# Tuning a nanobody against a bacterial DUF615 protein

The target is a bacterial DUF615 domain-containing protein, and the sequence used here may cover just one domain of it. The binder is a 125-residue nanobody.

Target sequence: MISKPEGKTCKMDTDYKSRTQKKNEDKALQSLGEQLVTLSSGQLLTMGLPDELLSAIELVRKIKSHSARRRQIQYIGVLMRQIDPQEIETSLNRIRSGGIRK

Starting nanobody: QVQLQESGGGLVQPGGSLRLSCAASGFTSSLRTMGWFRQAPGKEREFVAASRWDGGRTNYADSVKGRFTISTDNAKNTVYLQMNSLNSGDTAVYYCAASEWILLRPYDESKYKYWGQGTQVTVSS

Predicted starting complex, target first:
């Protein structure tokens, strides 16, 4: 849930976010990143992800260390801050509703 | 707030070339994707090309691949569209557009928050 800032500057309030809003968004992005890691390479390619993000996701599959894997997933979350999470969710829904299986 | 201003449109003969420019001003550090769209008389606006502001992946409509090149100059806050081998089907008003996101579907005009006023390109046959 995202709460909107109240009565900030009229011209700049569309981009303002509280600390609670940022925290909730970061948790949602990390959850989406974890979902991306479960997809096949073919499924990932259909999403149009930035090359850096795609490479970061593919690397998770090669990491054996639990702590290194966790850090890589956190890095994926950082990369995802630049992408509208609704676009990611829309793409995930298409993949899971039977568009591209595997 | 971001403002976009196109320039470089004009009249050109078939087979000719033009270079469009789009200067961005305001809070340009928030921008991540730049796009070009065009609208011919009586037609819906259609995607032409898109690029990440930081020089990442580019995308082109099939009708312009190999003929048009999008590029960016971050120092000048400017995106360009080099148009070569122009034909009458390229006659349109060309619009610059920008988004604060890296877009997964840069062809979707609804994903762009900021728009220029357009510049006319006319290819006379």
């Amino acid at each position: 849930m995202i709460s909107k800032p109240e009565g900030k500057t009229c011209k700049m309030d569309t981009d303002y976010k509280s600390r609670t809003q940022k925290k909730n968004e970061d948790k949602a992005l990390q959850s989406l990143g974890e979902q991306l890691v479960t997809l096949s390479s073919g499924q990932l390619l259909t999403m149009g992800l930035p090359d850096e993000l795609l490479s970061a996701i593919e690397l998770v599959r090669k990491i054996k260390s639990h702590s290194a894997r966790r850090r890589q997933i956190q890095y994926i979350g950082v990369l995802m801050r630049q992408i509208d999470p609704q676009e990611i969710e829309t793409s995930l829904n298409r993949i899971r509703s039977g568009g591209i299986r595997k | 707030q971001v403002q976009l201003q196109e320039s470089g449109g004009g009249l050109v003969q078939p087979g000719g070339s033009l270079r469009l420019s789009c200067a961005a001003s305001g809070f340009t550090s928030s921008l991540r994707t730049m796009g070009w769209f065009r609208q011919a008389p009586g037609k819906e606006r259609e995607f032409v090309a898109a690029s990440r502001w930081d020089g990442g992946r580019t995308n082109y409509a099939d009708s312009v691949k190999g003929r048009f090149t999008i590029s960016t100059d971050n120092a000048k806050n400017t995106v360009y569209l080099q148009m070569n081998s122009l034909n009458s089907g390229d006659t349109a008003v060309y619009y610059c557009a920008a988004s604060e996101w890296i877009l997964l579907r840069p062809y979707d005009e609804s994903k762009y928050k900021y728009w220029g006023q357009g510049t006319q390109v006319t290819v006379s046959s």

The site combines a target loop around P50 with a mostly helical stretch from R81 to R94, and the nanobody meets it mainly through its CDR3 loop. Residues are numbered sequentially along each chain, not by an antibody scheme. None of these binders has been made or tested, so every structure and binding effect is a prediction.

Each step mutates the nanobody and compares it with the baseline, the best design so far.

## Step 1: Positions 57, 104 and 105

We change R to K at position 57, L to V at 104 and R to I at 105. In CDR2, R57 forms a salt bridge with target D51. In CDR3, L104 rests against the target's L49, I83, E87 and I88, while R105 pairs with target E87 but sits near the like-charged R94.

These mutations render the binder far less potent in the prediction, so the baseline stays. No reliable pose emerges. Valine may be too short to fill leucine's place, though any of the three could be responsible.

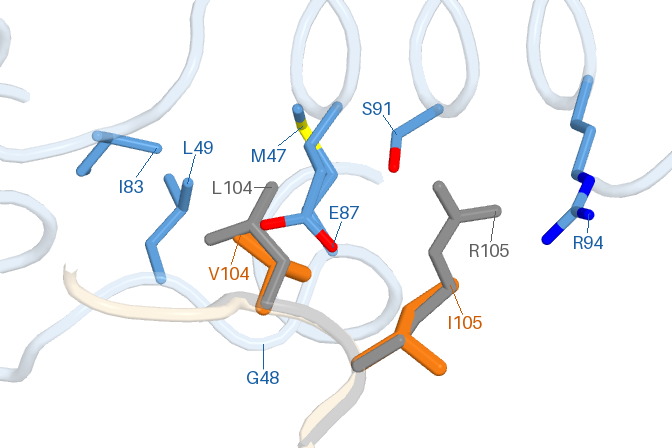
L104V and R105I overlaid on the earlier pose near target L49, I83, E87 and R94, with old side chains gray, new ones orange and target residues blue. Here and below, any dashes link polar atoms that lie close in one sampled model; the discussion ignores those that don't recur across predictions.

## Step 2: Positions 100, 102 and 105

The mutations are E to R at position 100, I to Q at 102 and R to H at 105. E100 has no lasting target contact. I102 lies against target P50 and Q82, hydrogen-bonding backbone to backbone with the latter, and R105 pairs with target E87.

This variant is predicted to bind much worse and is dropped. Its placement is uncertain, but polar glutamine plausibly makes a poor partner for the target's nonpolar proline ring.

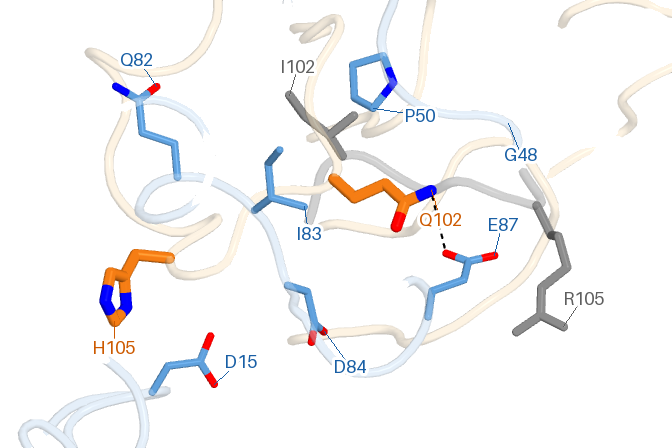
I102Q and R105H near target P50, Q82 and E87.

## Step 3: Positions 27, 103 and 104

Here we try F to S at position 27, L to S at 103 and L to F at 104. F27, in CDR1, makes no consistent contact, L103 grazes target E87, and L104 occupies the patch around target L49 and I83.

Carrying these mutations, the binder is expected to attach far less firmly, and we keep the baseline. There is no trustworthy complex to inspect. A rigid phenyl ring may not fit where leucine does.

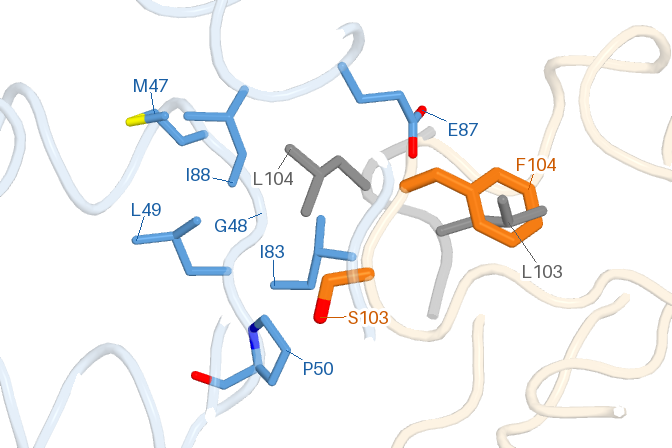
L104F and L103S overlaid on the earlier pose near target L49, I83, E87 and I88.

## Step 4: Positions 32, 100 and 104

We swap R to S at position 32, E to F at 100 and L to T at 104. CDR1's R32 leans on target Q82 and hydrogen-bonds to it. E100 has no steady partner, and L104 covers target L49 and I83.

My read of the prediction is a large loss in affinity, so nothing carries forward. The pose is unresolved. Serine and threonine are both short and polar, and could leave those target surfaces uncovered.

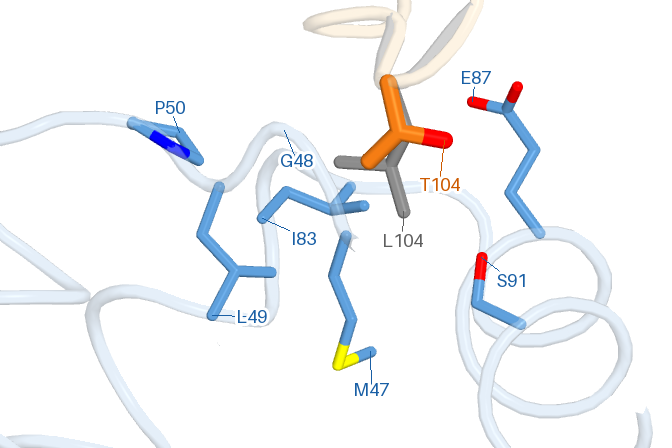
L104T overlaid on the earlier pose near target L49, I83 and E87.

## Step 5: Positions 27, 104 and 113

This step changes F to Y at position 27, L to R at 104 and K to N at 113. Of the old residues, only L104 steadily touches the target, at its largely nonpolar patch.

The computed verdict on binding is strongly unfavorable, and the baseline stands. The variant finds no dependable pose. Burying arginine's charge among nonpolar side chains is usually costly, which makes it my main suspect.

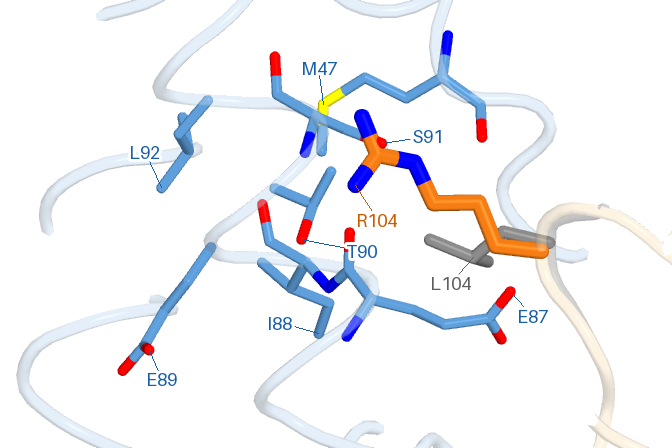
L104R overlaid on the earlier pose near target M47, E87 and I88.

## Step 6: Positions 57, 102 and 104

We make R to E at position 57, I to K at 102 and L to I at 104. R57 pairs with target D51, I102 touches target P50 and Q82, and L104 meets target L49 and I83.

With these mutations, the modelled hold loosens sharply, and we discard them. No convincing pose forms. Glutamate could repel target D51, and lysine brings charge to a nonpolar contact, so this says little about isoleucine at 104 by itself.

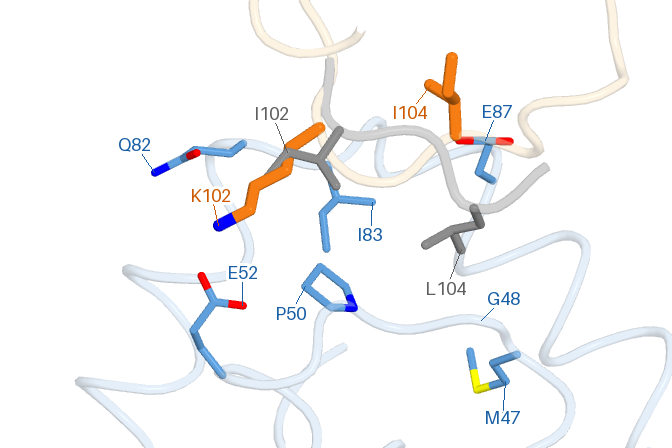
L104I and I102K overlaid on the earlier pose near target P50, Q82, I83 and E87.

## Step 7: Positions 32, 101 and 105

The mutations are R to Q at position 32, W to K at 101 and R to F at 105. R32 hydrogen-bonds to target Q82, and W101 lies across target Q82, I83 and D84. R105 sits between the target's attractive E87 and repulsive R94.

Together they render the binder more potent in the prediction, and this becomes the baseline. Q32 only brushes target Q82, but K101 hydrogen-bonds to the backbone of target R81. F105 keeps the backbone hydrogen bond to target E87 and settles against E87, T90 and R94. Elsewhere, binder R52 bonds to the backbone of target G48, and binder K111 gains a salt bridge with target D84.

Replacing charge repulsion with packing at 105 may outweigh the lost salt bridge to target E87, although the credit belongs to the set.

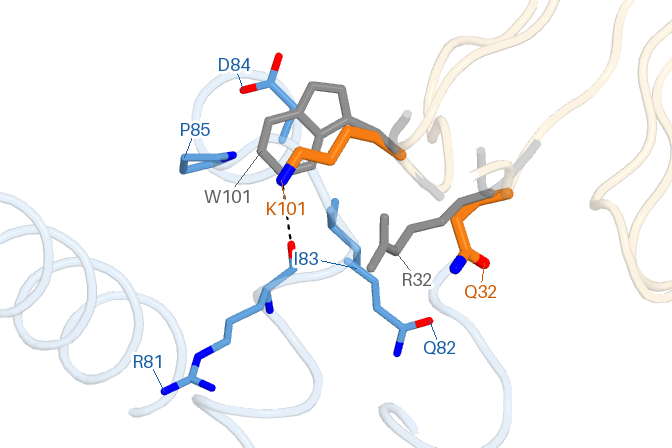
W101K and R32Q near target R81, Q82, I83 and D84.

## Step 8: Positions 32, 103 and 105

We change Q to K at position 32, L to N at 103 and F to M at 105. Q32 and L103 only skim target Q82 and E87, respectively, while F105 covers target E87, T90 and R94.

The variant is predicted to bind better and takes over as the baseline. K32 now rests on target Q82, as does binder K101, and binder R57 hydrogen-bonds to the backbone of target G48. N103 stays peripheral. M105 keeps target E87 and T90 but gives up R94, and binder L104 loses target I88. Closer packing around target Q82 may more than repay those losses.

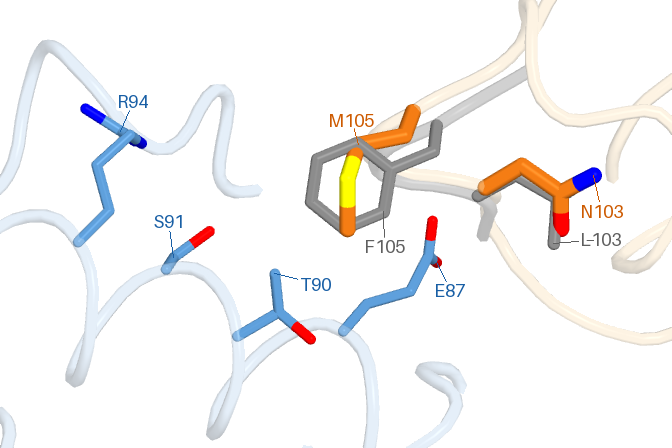
F105M and L103N near target E87, T90 and R94.

## Step 9: Positions 31 and 113

Here the mutations are L to I at position 31, in CDR1, and K to D at 113, in CDR3. Neither old residue has a stable target contact.

Carrying this pair, the binder is expected to attach less firmly, so we keep the baseline. The new residues make no steady contact either, and the interface doesn't explain the loss. An effect on loop shape or overall charge is possible.

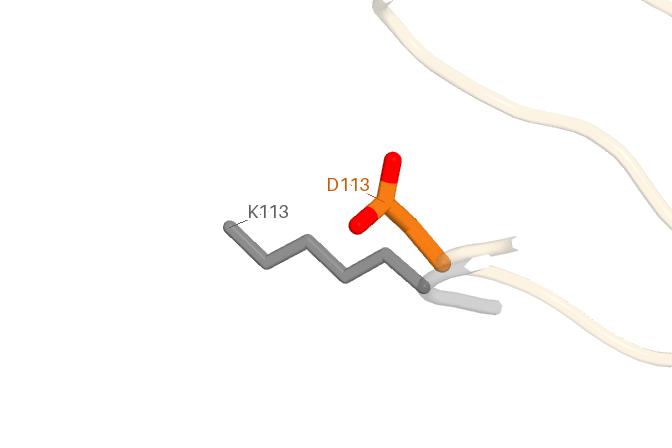
K113D, with no target residue close enough to be drawn.

## Step 10: Positions 56 and 105

We try G to S at position 56 and M to Y at 105. G56, in CDR2, has no regular partner, and M105 lies on target E87 and T90.

My read of the prediction is a gain in affinity, and both mutations join the baseline. Y105 keeps methionine's contacts, reaches target R94 and hydrogen-bonds to target S91. Tyrosine seems suited to this helix face, offering a broad ring and a hydroxyl without a charge. S56 makes no steady contact, though an indirect contribution can't be excluded.

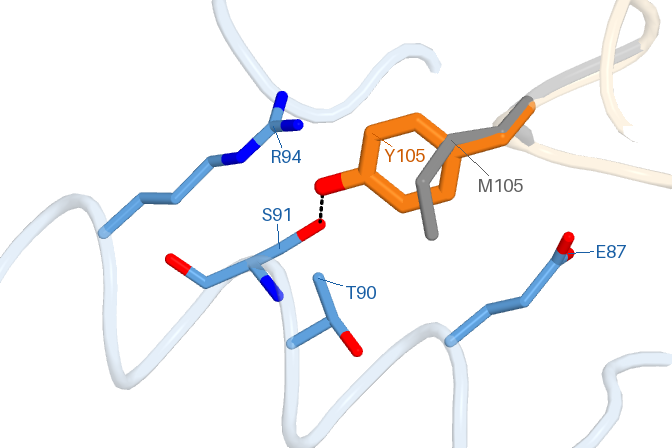
M105Y near target E87, T90, S91 and R94, with the old binder overlaid on the new pose.

## Step 11: Positions 105, 107 and 110

This step makes Y to A at position 105, Y to F at 107 and S to T at 110. Y105 spans the target helix from E87 to R94, Y107 grazes target R94, and S110 has no lasting contact.

The computed binding verdict is heavily unfavorable, and the baseline holds. A105 retains only the backbone bond to target E87. F107 and T110 have no steady partners, and binder K111 loses a hydrogen bond it had to target Q86. Stripping the ring from 105 is the likeliest cause.

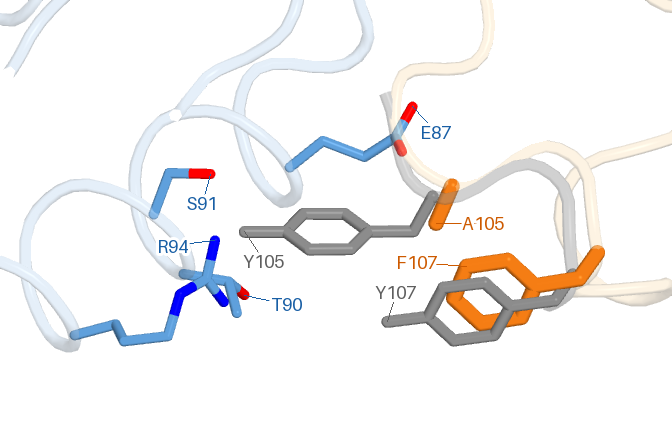
Y105A and Y107F near target E87, T90, S91 and R94.

## Step 12: Positions 101, 103 and 109

We swap K to N at position 101, N to Y at 103 and E to S at 109. K101 bonds to the backbone of target R81 and lies along target Q82 and I83. N103 skims target E87, and E109 has no steady contact.

With these mutations, the predicted hold loosens greatly, so they are dropped. N101 hardly reaches target Q82, Y103 presses on target D84 and E87, and S109 stays unengaged. Binder L104 loses target I83. Binder K111 gains a salt bridge with target E87 but loses its packing there and its bond to Q86. Asparagine is probably too short for lysine's job, and the new tyrosine may displace its neighbors.

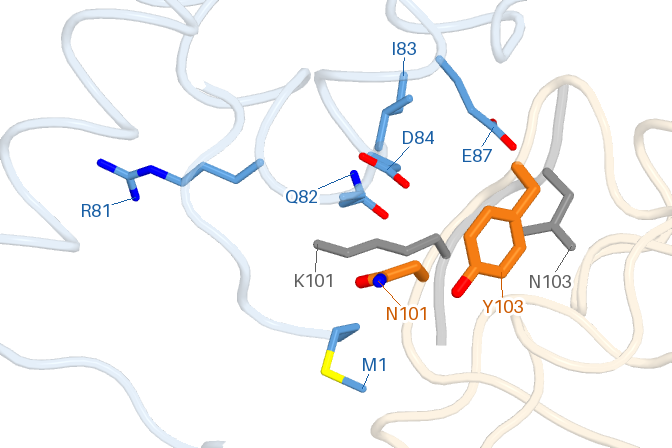
K101N and N103Y near target R81, Q82, I83, D84 and E87.

## Step 13: Positions 104, 107 and 110

The mutations are L to W at position 104, Y to N at 107 and S to F at 110. L104 nestles against target L49, I83 and E87, Y107 lightly touches target R94, and S110 has no regular partner.

They render the binder far less potent in the prediction, and the baseline stays. No credible pose appears. Like phenylalanine in step 3, tryptophan may be too bulky at 104.

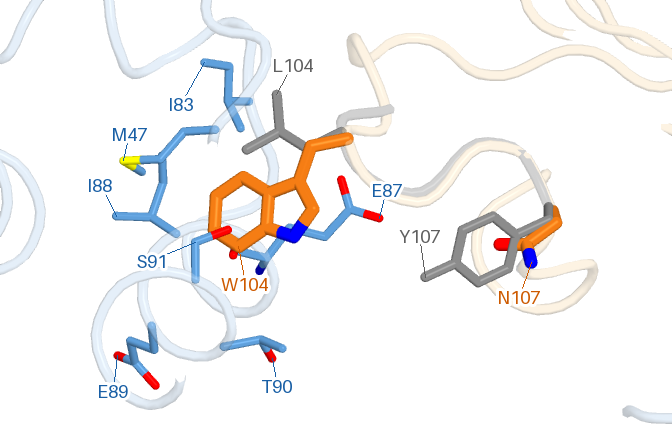
L104W and Y107N overlaid on the earlier pose near target M47, I83, E87 and I88.

## Step 14: Positions 32, 103 and 105

We change K to R at position 32, N to L at 103 and Y to F at 105. K32 rests on target Q82, N103 brushes target E87, and Y105 covers the target helix while bonding to its S91.

This variant is predicted to bind worse and is set aside. F105 preserves the packing but has no hydroxyl for target S91. R32 makes only glancing contact with target Q82, and L103 remains marginal. The missing hydrogen bond and the looser contact at 32 could both contribute.

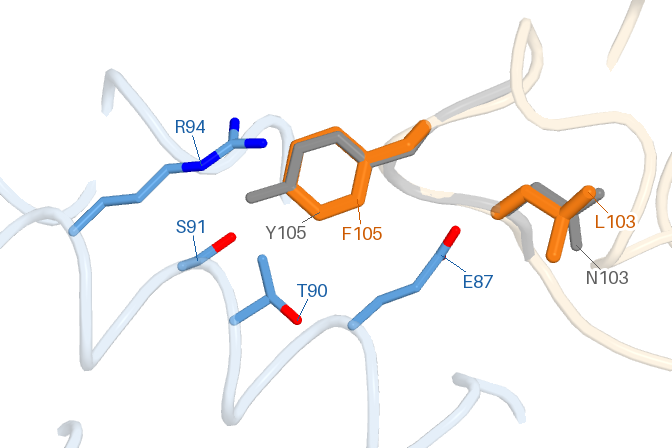
Y105F and N103L near target E87, T90, S91 and R94.

## Step 15: Positions 103, 104 and 105

Here we make N to Y at position 103, L to N at 104 and Y to T at 105. N103 grazes target E87, L104 fills the patch at target L49 and I83, and Y105 extends to target R94.

Carrying these mutations, the binder is expected to attach much less firmly, so we keep the baseline. The pose shifts. Y103 meets target D84 and E87, N104 touches target G48 and bonds to the backbone of M47, and T105 hydrogen-bonds to target E87. Binder K111 trades its salt bridge from target D84 to E87, while binder R57 and K101 lose target G48 and I83, respectively. The new polar contacts apparently cannot replace the lost packing.

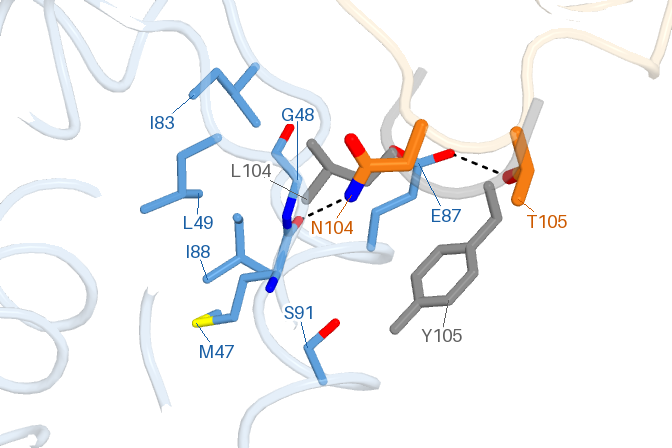
L104N and Y105T near target M47, G48, L49, I83 and E87.

## Step 16: Positions 104 and 105

We try L to M at position 104 and Y to T at 105. L104 touches target L49, I83 and E87, and Y105 contacts target E87, T90, S91 and R94.

My read of the prediction is a large loss in affinity, and the baseline is unchanged. M104 keeps leucine's contacts and adds target M47 and I88. T105 bonds to target E87 but leaves the rest of tyrosine's footprint bare, and binder K111 loses its bond to target Q86. The small residue at 105 is the likelier culprit, echoing steps 11 and 15.

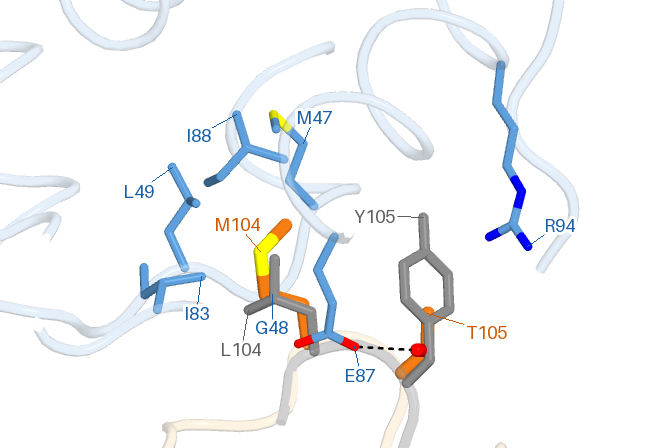
L104M and Y105T near target M47, L49, I83, E87, I88 and R94.

## The resulting design

The best design is the one from step 10. It has a confidently modelled interface and is predicted to bind far better than the starting nanobody. Its net mutations are R to K at position 32, G to S at 56, W to K at 101, L to N at 103 and R to Y at 105.

Final sequence: QVQLQESGGGLVQPGGSLRLSCAASGFTSSLKTMGWFRQAPGKEREFVAASRWDGSRTNYADSVKGRFTISTDNAKNTVYLQMNSLNSGDTAVYYCAASEKINLYPYDESKYKYWGQGTQVTVSS

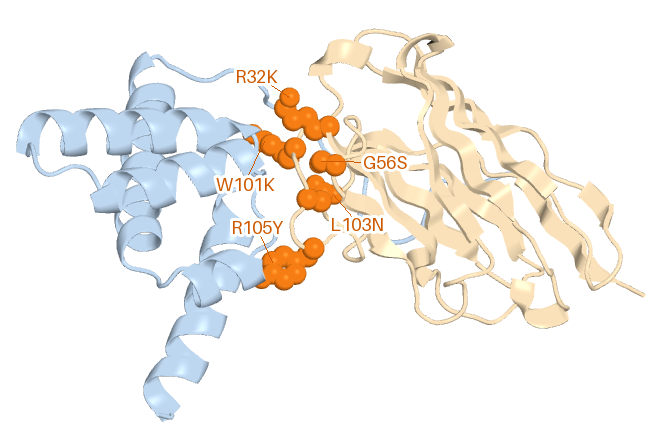
The whole final complex, with the target pale blue, the binder pale orange and side chains that differ from the start shown as orange spheres.

## What this target wants

The predictions favor a CDR3 that pairs backbone hydrogen bonds with well-fitted side chains. Binder I102 supplies nonpolar packing at target P50 and a backbone bond to Q82. Binder L104 supplies a medium-sized nonpolar group at target L49 and I83, and the backbone at 104 and 105 bonds to target E87. Position 105 does best with a large, uncharged side chain, particularly tyrosine, which covers target T90 and R94 and bonds to S91.

Around that core, the models favor long, positive side chains. Binder K32 and K101 flank target Q82, with K101 also bonding to the backbone of target R81. Binder R52 and R57 bond to the backbone of target G48, and binder K111 engages target D84, Q86 and E87.

The predictions argue against small residues at 105, a short one at 101, polar or charged ones at 102, and aromatic, polar or charged ones at 104. Tyrosine at 103 also appears only in poorer designs. No replacement at 104 improves a design, though methionine does preserve the contacts. Because every mutation comes in a group, these preferences are inferences from recurring patterns.